# Designing a minibinder for a polyketide cyclase

The target is a polyketide cyclase from Actinomycetota.

Target sequence: MARYLTSIESKATADDAFDLIADFSRITAWDPGVVSGKRLDDGPIAVGSRFEVLSAVGPRRIPLTYEVLEWDRPHRAVLQARTRDFTSYDVITVADLAGSGSEVTYEANLNLHGVRRLADPLLRVALQIIGRRAESGIRRALKDQVRS

Starting binder: GEEEEEEEERRRGMRKIRKLMEEIEEAYESRGPGAKEEIIRNMAEALILMEQQIDAPEYSDEHFEYLEKMGEIKKDMGITSEELERAERELLQ

Folding the sequences together gives this model.
């Protein structure tokens, strides 16, 4: 299991920050390691909504189908993608800050299945690189959102 | 200036990672006495260096390529995650 956790303060409202980060059809706006993201169903996002996300990890293109497990707009979303080899489990929380602005907390979890479920230094380093790039993208996207 | 020095430090770190990968692949191909232990140490050092370059996105694709290669070698040689984690701790002491 590997985990990346970060908290980012922004002048964006909780609504705007949540809608940008938790709606994975918009994920290319902030995650530079993602080639594409699209909604697979219609209507308002809710528990059971699905997204197809195409991640680039080096030369590999990894398609992930995320399903929304929790959706409490604008404060909390849980999304999970499960493949044969691993489960990706993301928790996004957004808190209103006193005065103005919001704080986004992003928790990314990656769990290998089977005999590979033990802690793995290779997986740890990979997720740190992915997470740090995504964190930098989130900071930039939230800053740009306020200016626009 | 300061930006040029930071770029040089990142390039120096990346050159060392590439050299460690060359040594890992050579030891893997030869499979001589002590190859497994050499590979474990060099993988651990490469991982530490990659984490130090986490803010250098220009190298992330190359880092992922090396992580994939290390994973294949680790699996094939029966190197455990515990062995690798221990080697990391020893290098950081």
């Amino acid at each position: 299991m590997a985990r990346y956790l970060t908290s980012i303060e922004s002048k964006a409202t909780a609504d705007d920050a949540f809608d940008l980060i938790a709606d994975f059809s918009r994920i290319t706006a902030w995650d530079p390691g993602v080639v594409s993201g699209k909604r697979l169903d219609d209507g308002p996002i809710a528990v059971g909504s699905r997204f197809e996300v195409l991640s680039a990890v080096g030369p590999r293109r990894i398609p992930l189908t995320y399903e929304v497990l929790e959706w409490d707009r604008p404060h909390r979303a849980v999304l999970q993608a499960r493949t044969r080899d691993f489960t990706s489990y993301d928790v996004i929380t957004v808190a209103d800050l006193a005065g103005s602005g919001s704080e986004v907390t992003y928790e990314a979890n990656l769990n290998l299945h089977g005999v590979r479920r033990l802690a793995d230094p290779l997986l740890r380093v990979a997720l740190q690189i992915i997470g740090r790039r995504a964190e930098s993208g989130i900071r930039r996207a939230l800053k740009d959102q306020v200016r626009s | 200036g300061e930006e040029e020095e930071e770029e040089e430090e990142r390039r120096r770190g990346m050159r060392k990672i590439r050299k460690l990968m060359e040594e890992i692949e050579e030891a893997y191909e030869s499979r001589g006495p002590g190859a497994k232990e050499e590979i474990i140490r060099n993988m651990a050092e490469a991982l530490i260096l990659m984490e130090q370059q986490i803010d250098a996105p220009e190298y992330s694709d190359e880092h992922f390529e090396y992580l994939e290669k290390m994973g294949e070698i680790k699996k094939d040689m029966g190197i455990t995650s515990e062995e690798l984690e221990r080697a990391e701790r020893e290098l950081l002491q």

All structures and effects on binding here are computational predictions, not measurements.

## 1. F64L/E68D

Problem: Binder Phe64 touches target Val57, Gly58, Ala126, Ile129, Ile130 and Arg133, while Glu68 forms a salt bridge with target Arg60. Does F64L/E68D change the binder's hold?

Solution: Yes, it is predicted to hold on better, and this candidate becomes the running best. Leu64 keeps only target Ala126, Ile129 and Ile130, while Asp68 retains the bridge and adds target Pro59. Leucine may fit that nonpolar patch more comfortably, though either replacement could be responsible.

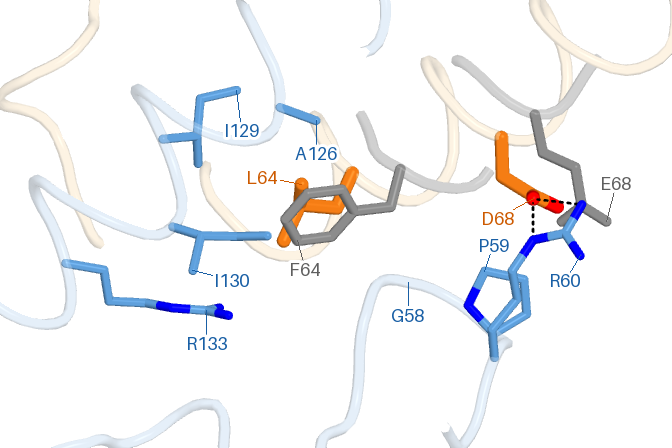
F64L/E68D near target Arg60, Ala126 and Ile130, with old side chains gray, new ones orange and target residues blue. Only one of the repeated predictions is pictured each time, with dashes for its possible hydrogen bonds; a bond that most other predictions lack is treated as absent in the text.

## 2. I17L/S60A

Problem: Binder Ile17 has no lasting target contact, and Ser60 hydrogen-bonds to target Arg133. What is the expected effect of I17L/S60A?

Solution: It is expected to enhance binding, and both replacements carry forward. Leu17 stays out of contact, while Ala60 and binder Pro57 rest against target Arg133. A small side chain may let this end of binder helix 3 settle closer.

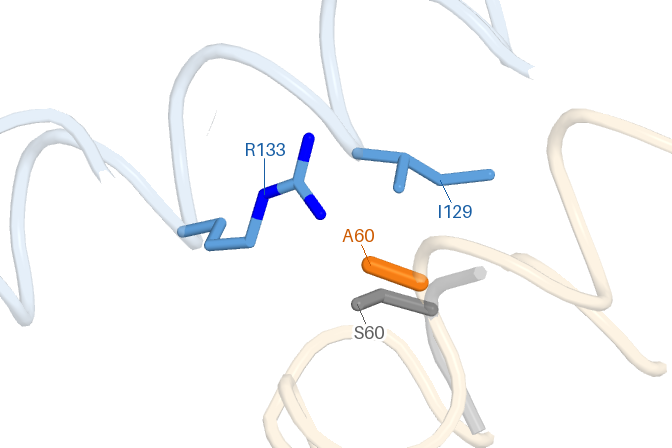
S60A beside target Ile129 and Arg133.

## 3. L64E/L67I

Problem: Binder Leu64 touches target Ala126, Ile129 and Ile130, and Leu67 touches target Leu122, Val125 and Ala126. Would L64E/L67I hold more firmly?

Solution: No, far less firmly in the prediction, so the running best stands. Glu64 trades its nonpolar contacts for a salt bridge to target Arg133, and Ile67 keeps only target Val125. Placing a charge at this hydrophobic patch is the likely cost.

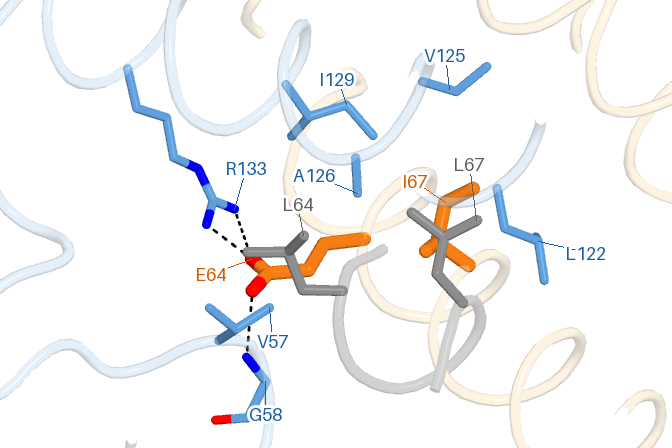
L64E/L67I near target Val125, Ala126 and Arg133.

## 4. A60L/S81L

Problem: Binder Ala60 meets target Arg133, and Ser81 grazes target Asp120 and Pro121. Is binding diminished in A60L/S81L?

Solution: Yes, predicted binding is diminished, and the candidate is dropped. Leu60 reaches target Ile129, Arg132 and Arg133, and Leu81 meets target Asp120, but binder Pro57 and Lys74 lose contact. Bulk at position 60 may prop the helix away.

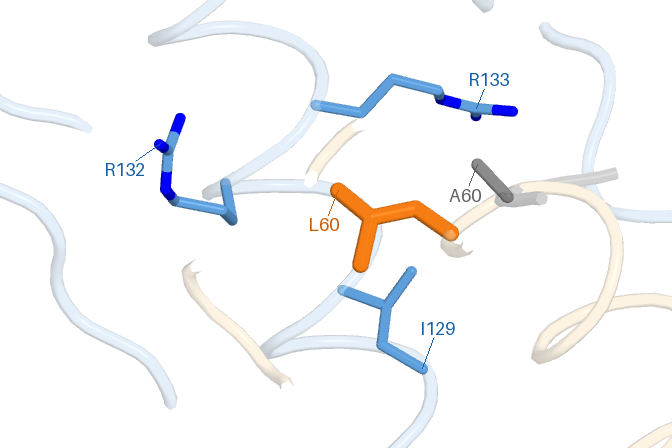
A60L beside target Ile129, Arg132 and Arg133.

## 5. S81Y/L84I

Problem: Binder Ser81 brushes target Asp120 and Pro121, and Leu84 lies against target Pro121 and Leu122. Does S81Y/L84I cost any binding?

Solution: No, computed binding stays about level, and the running best is unchanged. Tyr81 covers target Asp120 and Pro121, while Ile84 loses target Leu122. The gain and loss may cancel.

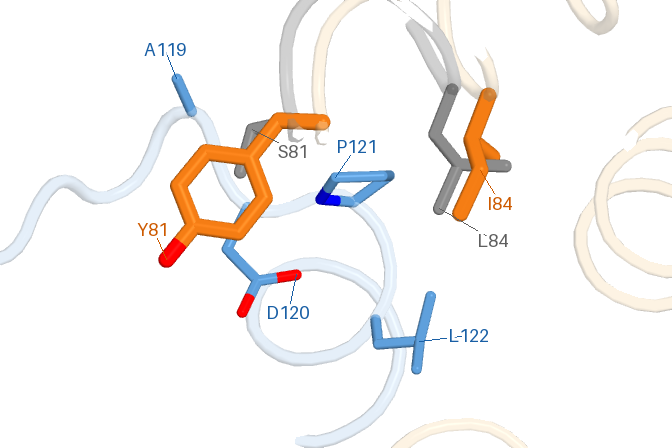
S81Y/L84I near target Asp120, Pro121 and Leu122.

## 6. L47Y/D68E

Problem: Binder Leu47 touches target Pro121, Leu122 and Val125, while Asp68 touches target Pro59 and pairs with target Arg60. Does L47Y/D68E hold any differently?

Solution: Yes, its modelled hold weakens, so it is set aside. Both new residues keep those partners, but binder Pro57 and Lys74 lose theirs. Tyrosine's bulk or glutamate's length may shift the binder.

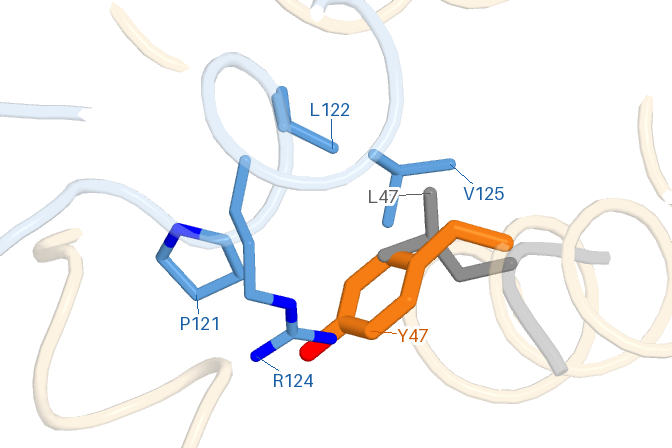
L47Y beside target Pro121, Leu122 and Val125.

## 7. D55W/L67W/D68W/E88Y

Problem: Binder Asp55, Asp68 and Glu88 form salt bridges with target Arg132, Arg60 and Arg124 respectively, and Leu67 touches target Leu122, Val125 and Ala126. What should we expect from D55W/L67W/D68W/E88Y?

Solution: Binding is expected to diminish, and nothing carries forward. Trp67 meets target Val57, Leu122 and Ala126, Trp68 lies on target Pro59 and Arg60, and Trp55 and Tyr88 only skim their arginines. Aromatic packing probably fails to repay the lost charge pairing, although binder Glu85 picks up target Arg124.

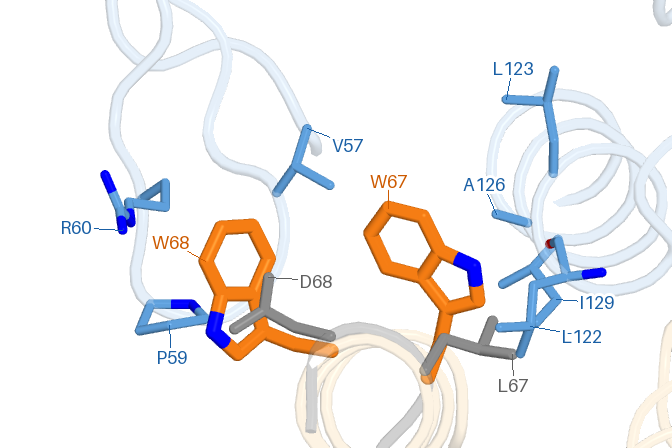
L67W/D68W near target Val57, Pro59, Arg60 and Leu122.

## 8. D55S/H63L/L67I/K74M

Problem: Binder Asp55 pairs with target Arg132, and His63 touches target Ile129. Binder Leu67 and Lys74 share target Leu122, with Leu67 also on target Val125 and Ala126. Would D55S/H63L/L67I/K74M hold more firmly?

Solution: Yes, more firmly by prediction, making it the running best. Leu63, Ile67 and Met74 keep the same partners, while Ser55 gives up the salt bridge. Binder Met50 gains a backbone hydrogen bond to target Arg132, Pro57 reaches target Ser136, and binder Ile54 loses its packing. Nonpolar residues at 63 and 74 plausibly suit their hydrophobic partners better, but no replacement is tested alone.

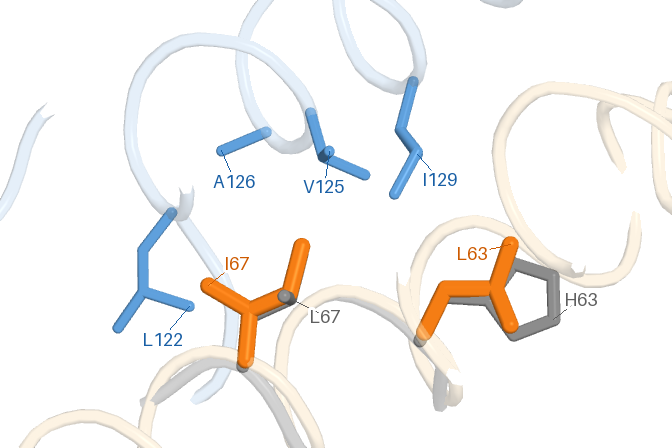
H63L/L67I beside target Leu122, Val125, Ala126 and Ile129.

## 9. L63M/L64M/E72F/S81N

Problem: Binder Leu63 touches target Ile129, and Leu64 now touches target Val57, Ala126, Ile129 and Ile130. Binder Glu72 pairs with target Arg60, and Ser81 hydrogen-bonds to target Ala119's backbone. Does L63M/L64M/E72F/S81N diminish binding?

Solution: Yes, computed binding falls, and the running best stays. Met63 and Asn81 preserve the earlier contacts, but Met64 loses target Val57 and Phe72 finds no stable partner. The missing salt bridge and more flexible methionines may both contribute.

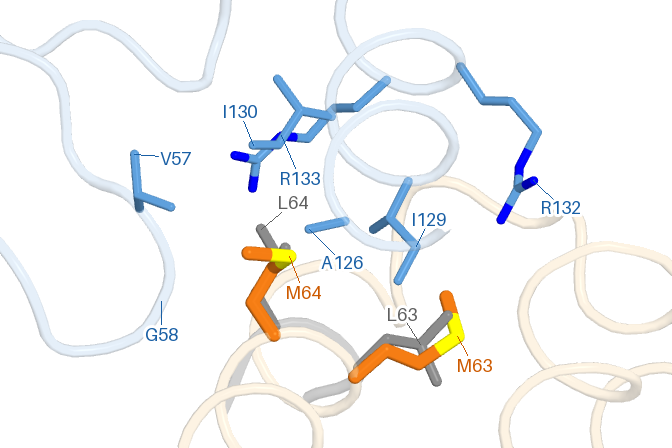
L63M/L64M near target Val57, Ala126, Ile129 and Ile130.

## 10. L64F/M74R

Problem: Binder Leu64 sits among target Val57, Ala126, Ile129 and Ile130, and Met74 touches target Leu122. Does L64F/M74R cost anything?

Solution: Yes, it costs predicted binding and is not kept. Phe64 adds target Gly58 and Arg74 forms a salt bridge with target Asp120, but binder Glu51, Glu65 and Met70 lose packing contacts. The larger side chains may disturb the surrounding fit.

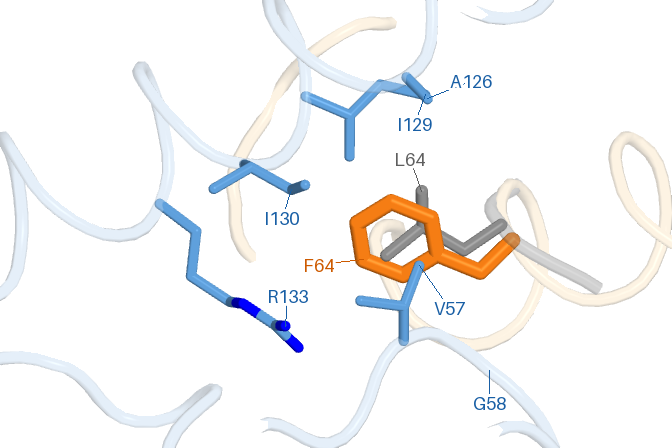
L64F beside target Val57, Gly58 and Ile130.

## 11. A60E/S81Q

Problem: Binder Ala60 rests on target Arg133, and Ser81 bonds to target Ala119's backbone. Does swapping in A60E/S81Q alter the hold?

Solution: Yes, the predicted hold is far weaker, so the candidate is dropped. Glu60 pairs with target Arg133 and Gln81 hydrogen-bonds to target Asp120. However, binder Pro57 leaves target Arg133 and Ser136, and binder Met50 loses its bond to target Arg132. Crowding at position 60 may outweigh the new polar contacts.

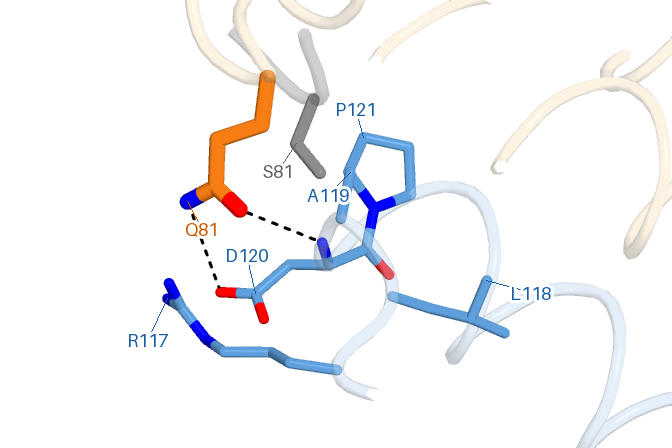
S81Q near target Ala119 and Asp120.

## 12. A60I/L63I

Problem: Binder Ala60 touches target Arg133, and Leu63 touches target Ile129. How is A60I/L63I expected to affect binding?

Solution: It is expected to diminish binding greatly, leaving the running best in place. Both isoleucines touch target Ile129, yet the same binder Pro57 contacts and Met50 bond disappear. Branching near the backbone may be awkward in this closely fitted helix.

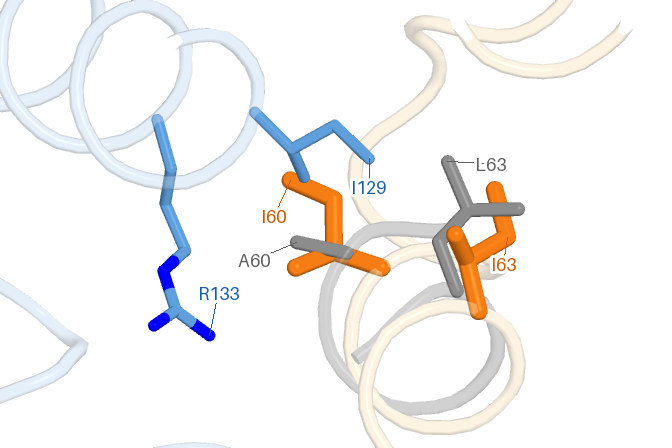
A60I/L63I beside target Ile129 and Arg133.

## 13. L64W/E88W

Problem: Binder Leu64 contacts target Val57, Ala126, Ile129 and Ile130, and Glu88 pairs with target Arg124. Would L64W/E88W grip more firmly?

Solution: No, the modelled grip is much looser, and neither replacement is kept. Trp64 loses target Ile129, and Trp88 touches target Arg124 without a salt bridge. The binder's Pro57 contacts and Met50 bond vanish again, suggesting that an oversized residue at 64 displaces the helix.

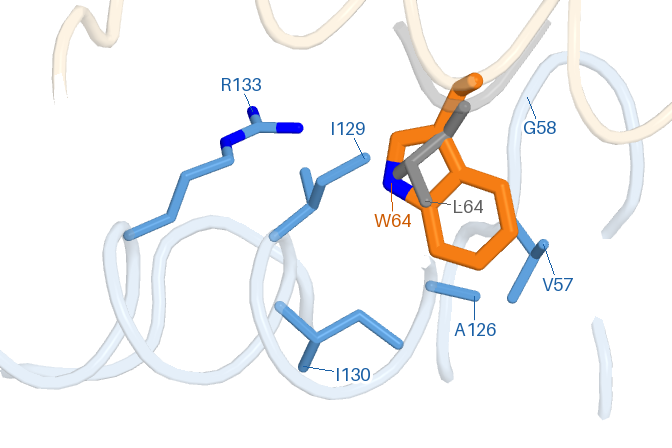
L64W near target Val57, Ala126, Ile129 and Ile130.

## 14. L63E/L84Y

Problem: Binder Leu63 lies against target Ile129, and Leu84 against target Pro121. Is binding diminished in L63E/L84Y?

Solution: No, predicted binding is about the same, and the running best remains. Glu63 and Tyr84 keep those partners. Both positions may be exposed enough for polar tips to reach water.

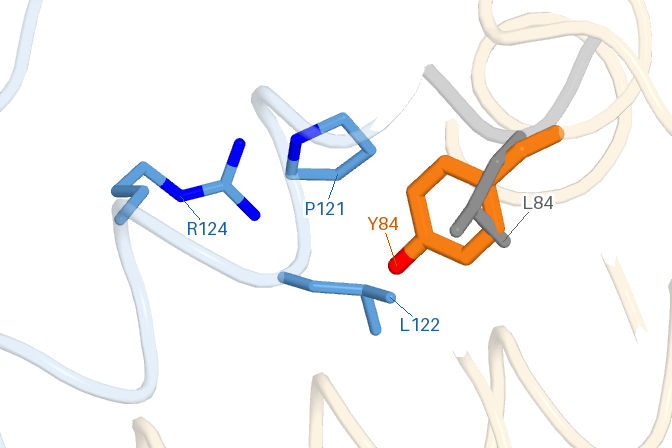
L84Y beside target Pro121, Leu122 and Arg124.

## 15. L64E/M70N

Problem: Binder Leu64 covers target Val57, Ala126, Ile129 and Ile130, and Met70 touches target Leu122. Is there a cost to L64E/M70N?

Solution: Yes, a large loss of computed binding rules it out. Glu64 bonds to target Arg133 and the Gly58 backbone but abandons target Ala126, Ile129 and Ile130. Asn70 still meets target Leu122. Polar groups seem poor substitutes on these hydrophobic surfaces.

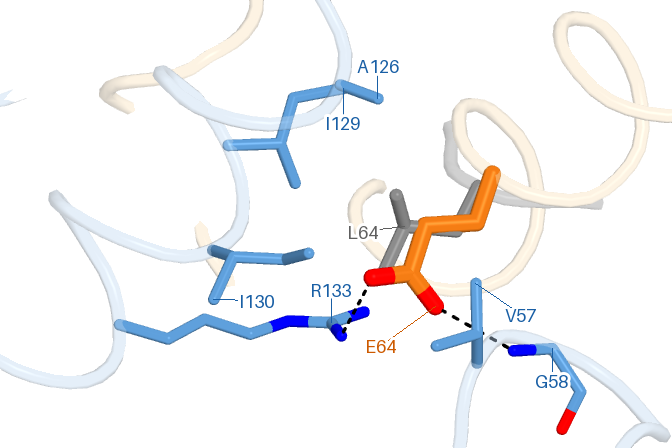
L64E near target Val57, Gly58 and Arg133.

## 16. A60W/I67W

Problem: Binder Ala60 meets target Arg133, and Ile67 meets target Leu122, Val125 and Ala126. Does A60W/I67W hold any differently?

Solution: Yes, it is predicted to hold less well and is set aside. Trp60 adds target Ile129 and Arg132, while Trp67 gains target Val57 and Arg60 but loses target Val125. Binder Pro57 leaves target Arg133 and binder Met50 loses its bond, again suggesting crowding.

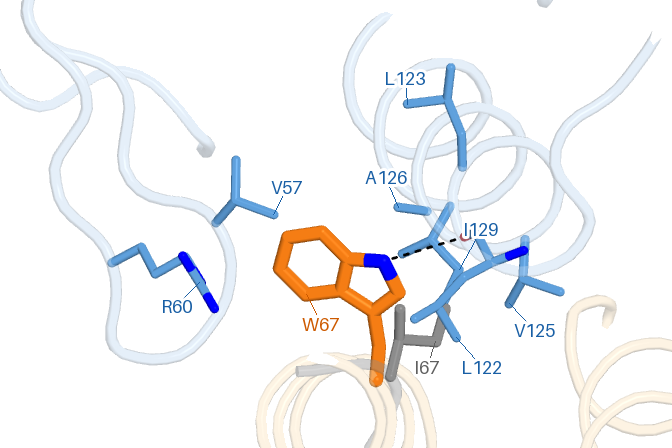
I67W beside target Val57, Arg60, Leu122 and Val125.

## What the target wants from a binder

Candidate 8 is the overall best, with far better predicted binding than the start. It carries I17L/D55S/S60A/H63L/F64L/L67I/E68D/K74M.

Final binder: GEEEEEEEERRRGMRKLRKLMEEIEEAYESRGPGAKEEIIRNMAEALILMEQQISAPEYADELLEYIDKMGEIMKDMGITSEELERAERELLQ

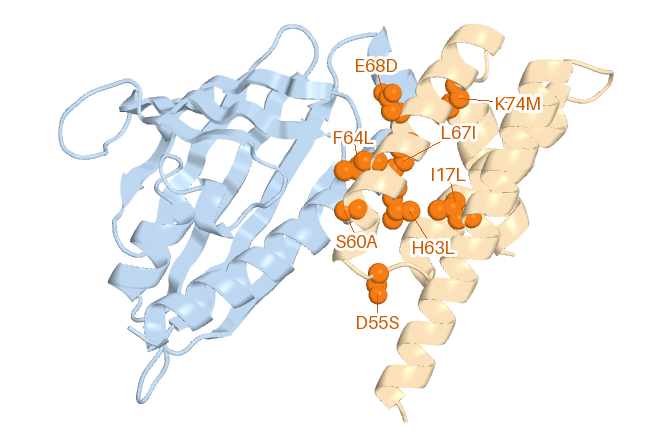
The final complex, with the target pale blue, the binder pale orange and side chains changed from the start as orange spheres.

The predictions favor medium-sized nonpolar side chains against the target helix from Pro121 to Ile130. Binder Leu47, Met50, Leu64, Ile67, Met70 and Met74 supply them, with leucine the apparent preference at 64. Binder position 60 favors alanine: every candidate that enlarges it loses the contact between binder Pro57 and target Arg133. Binder positions 63 and 84 appear more tolerant.

Around this core, the favored design offers acids to the target's arginines: binder Glu51 and Glu88 to Arg124, Asp68 and Glu72 to Arg60, and Asp61 to Arg133.

The predictions argue against bulk at binder position 60, charge or aromatic rings at 64, tryptophan at 67, and trading the acids for aromatics. Because replacements always come in groups, these preferences are inferences. Across the candidates, a new salt bridge or hydrogen bond does not appear to make up for disturbed packing.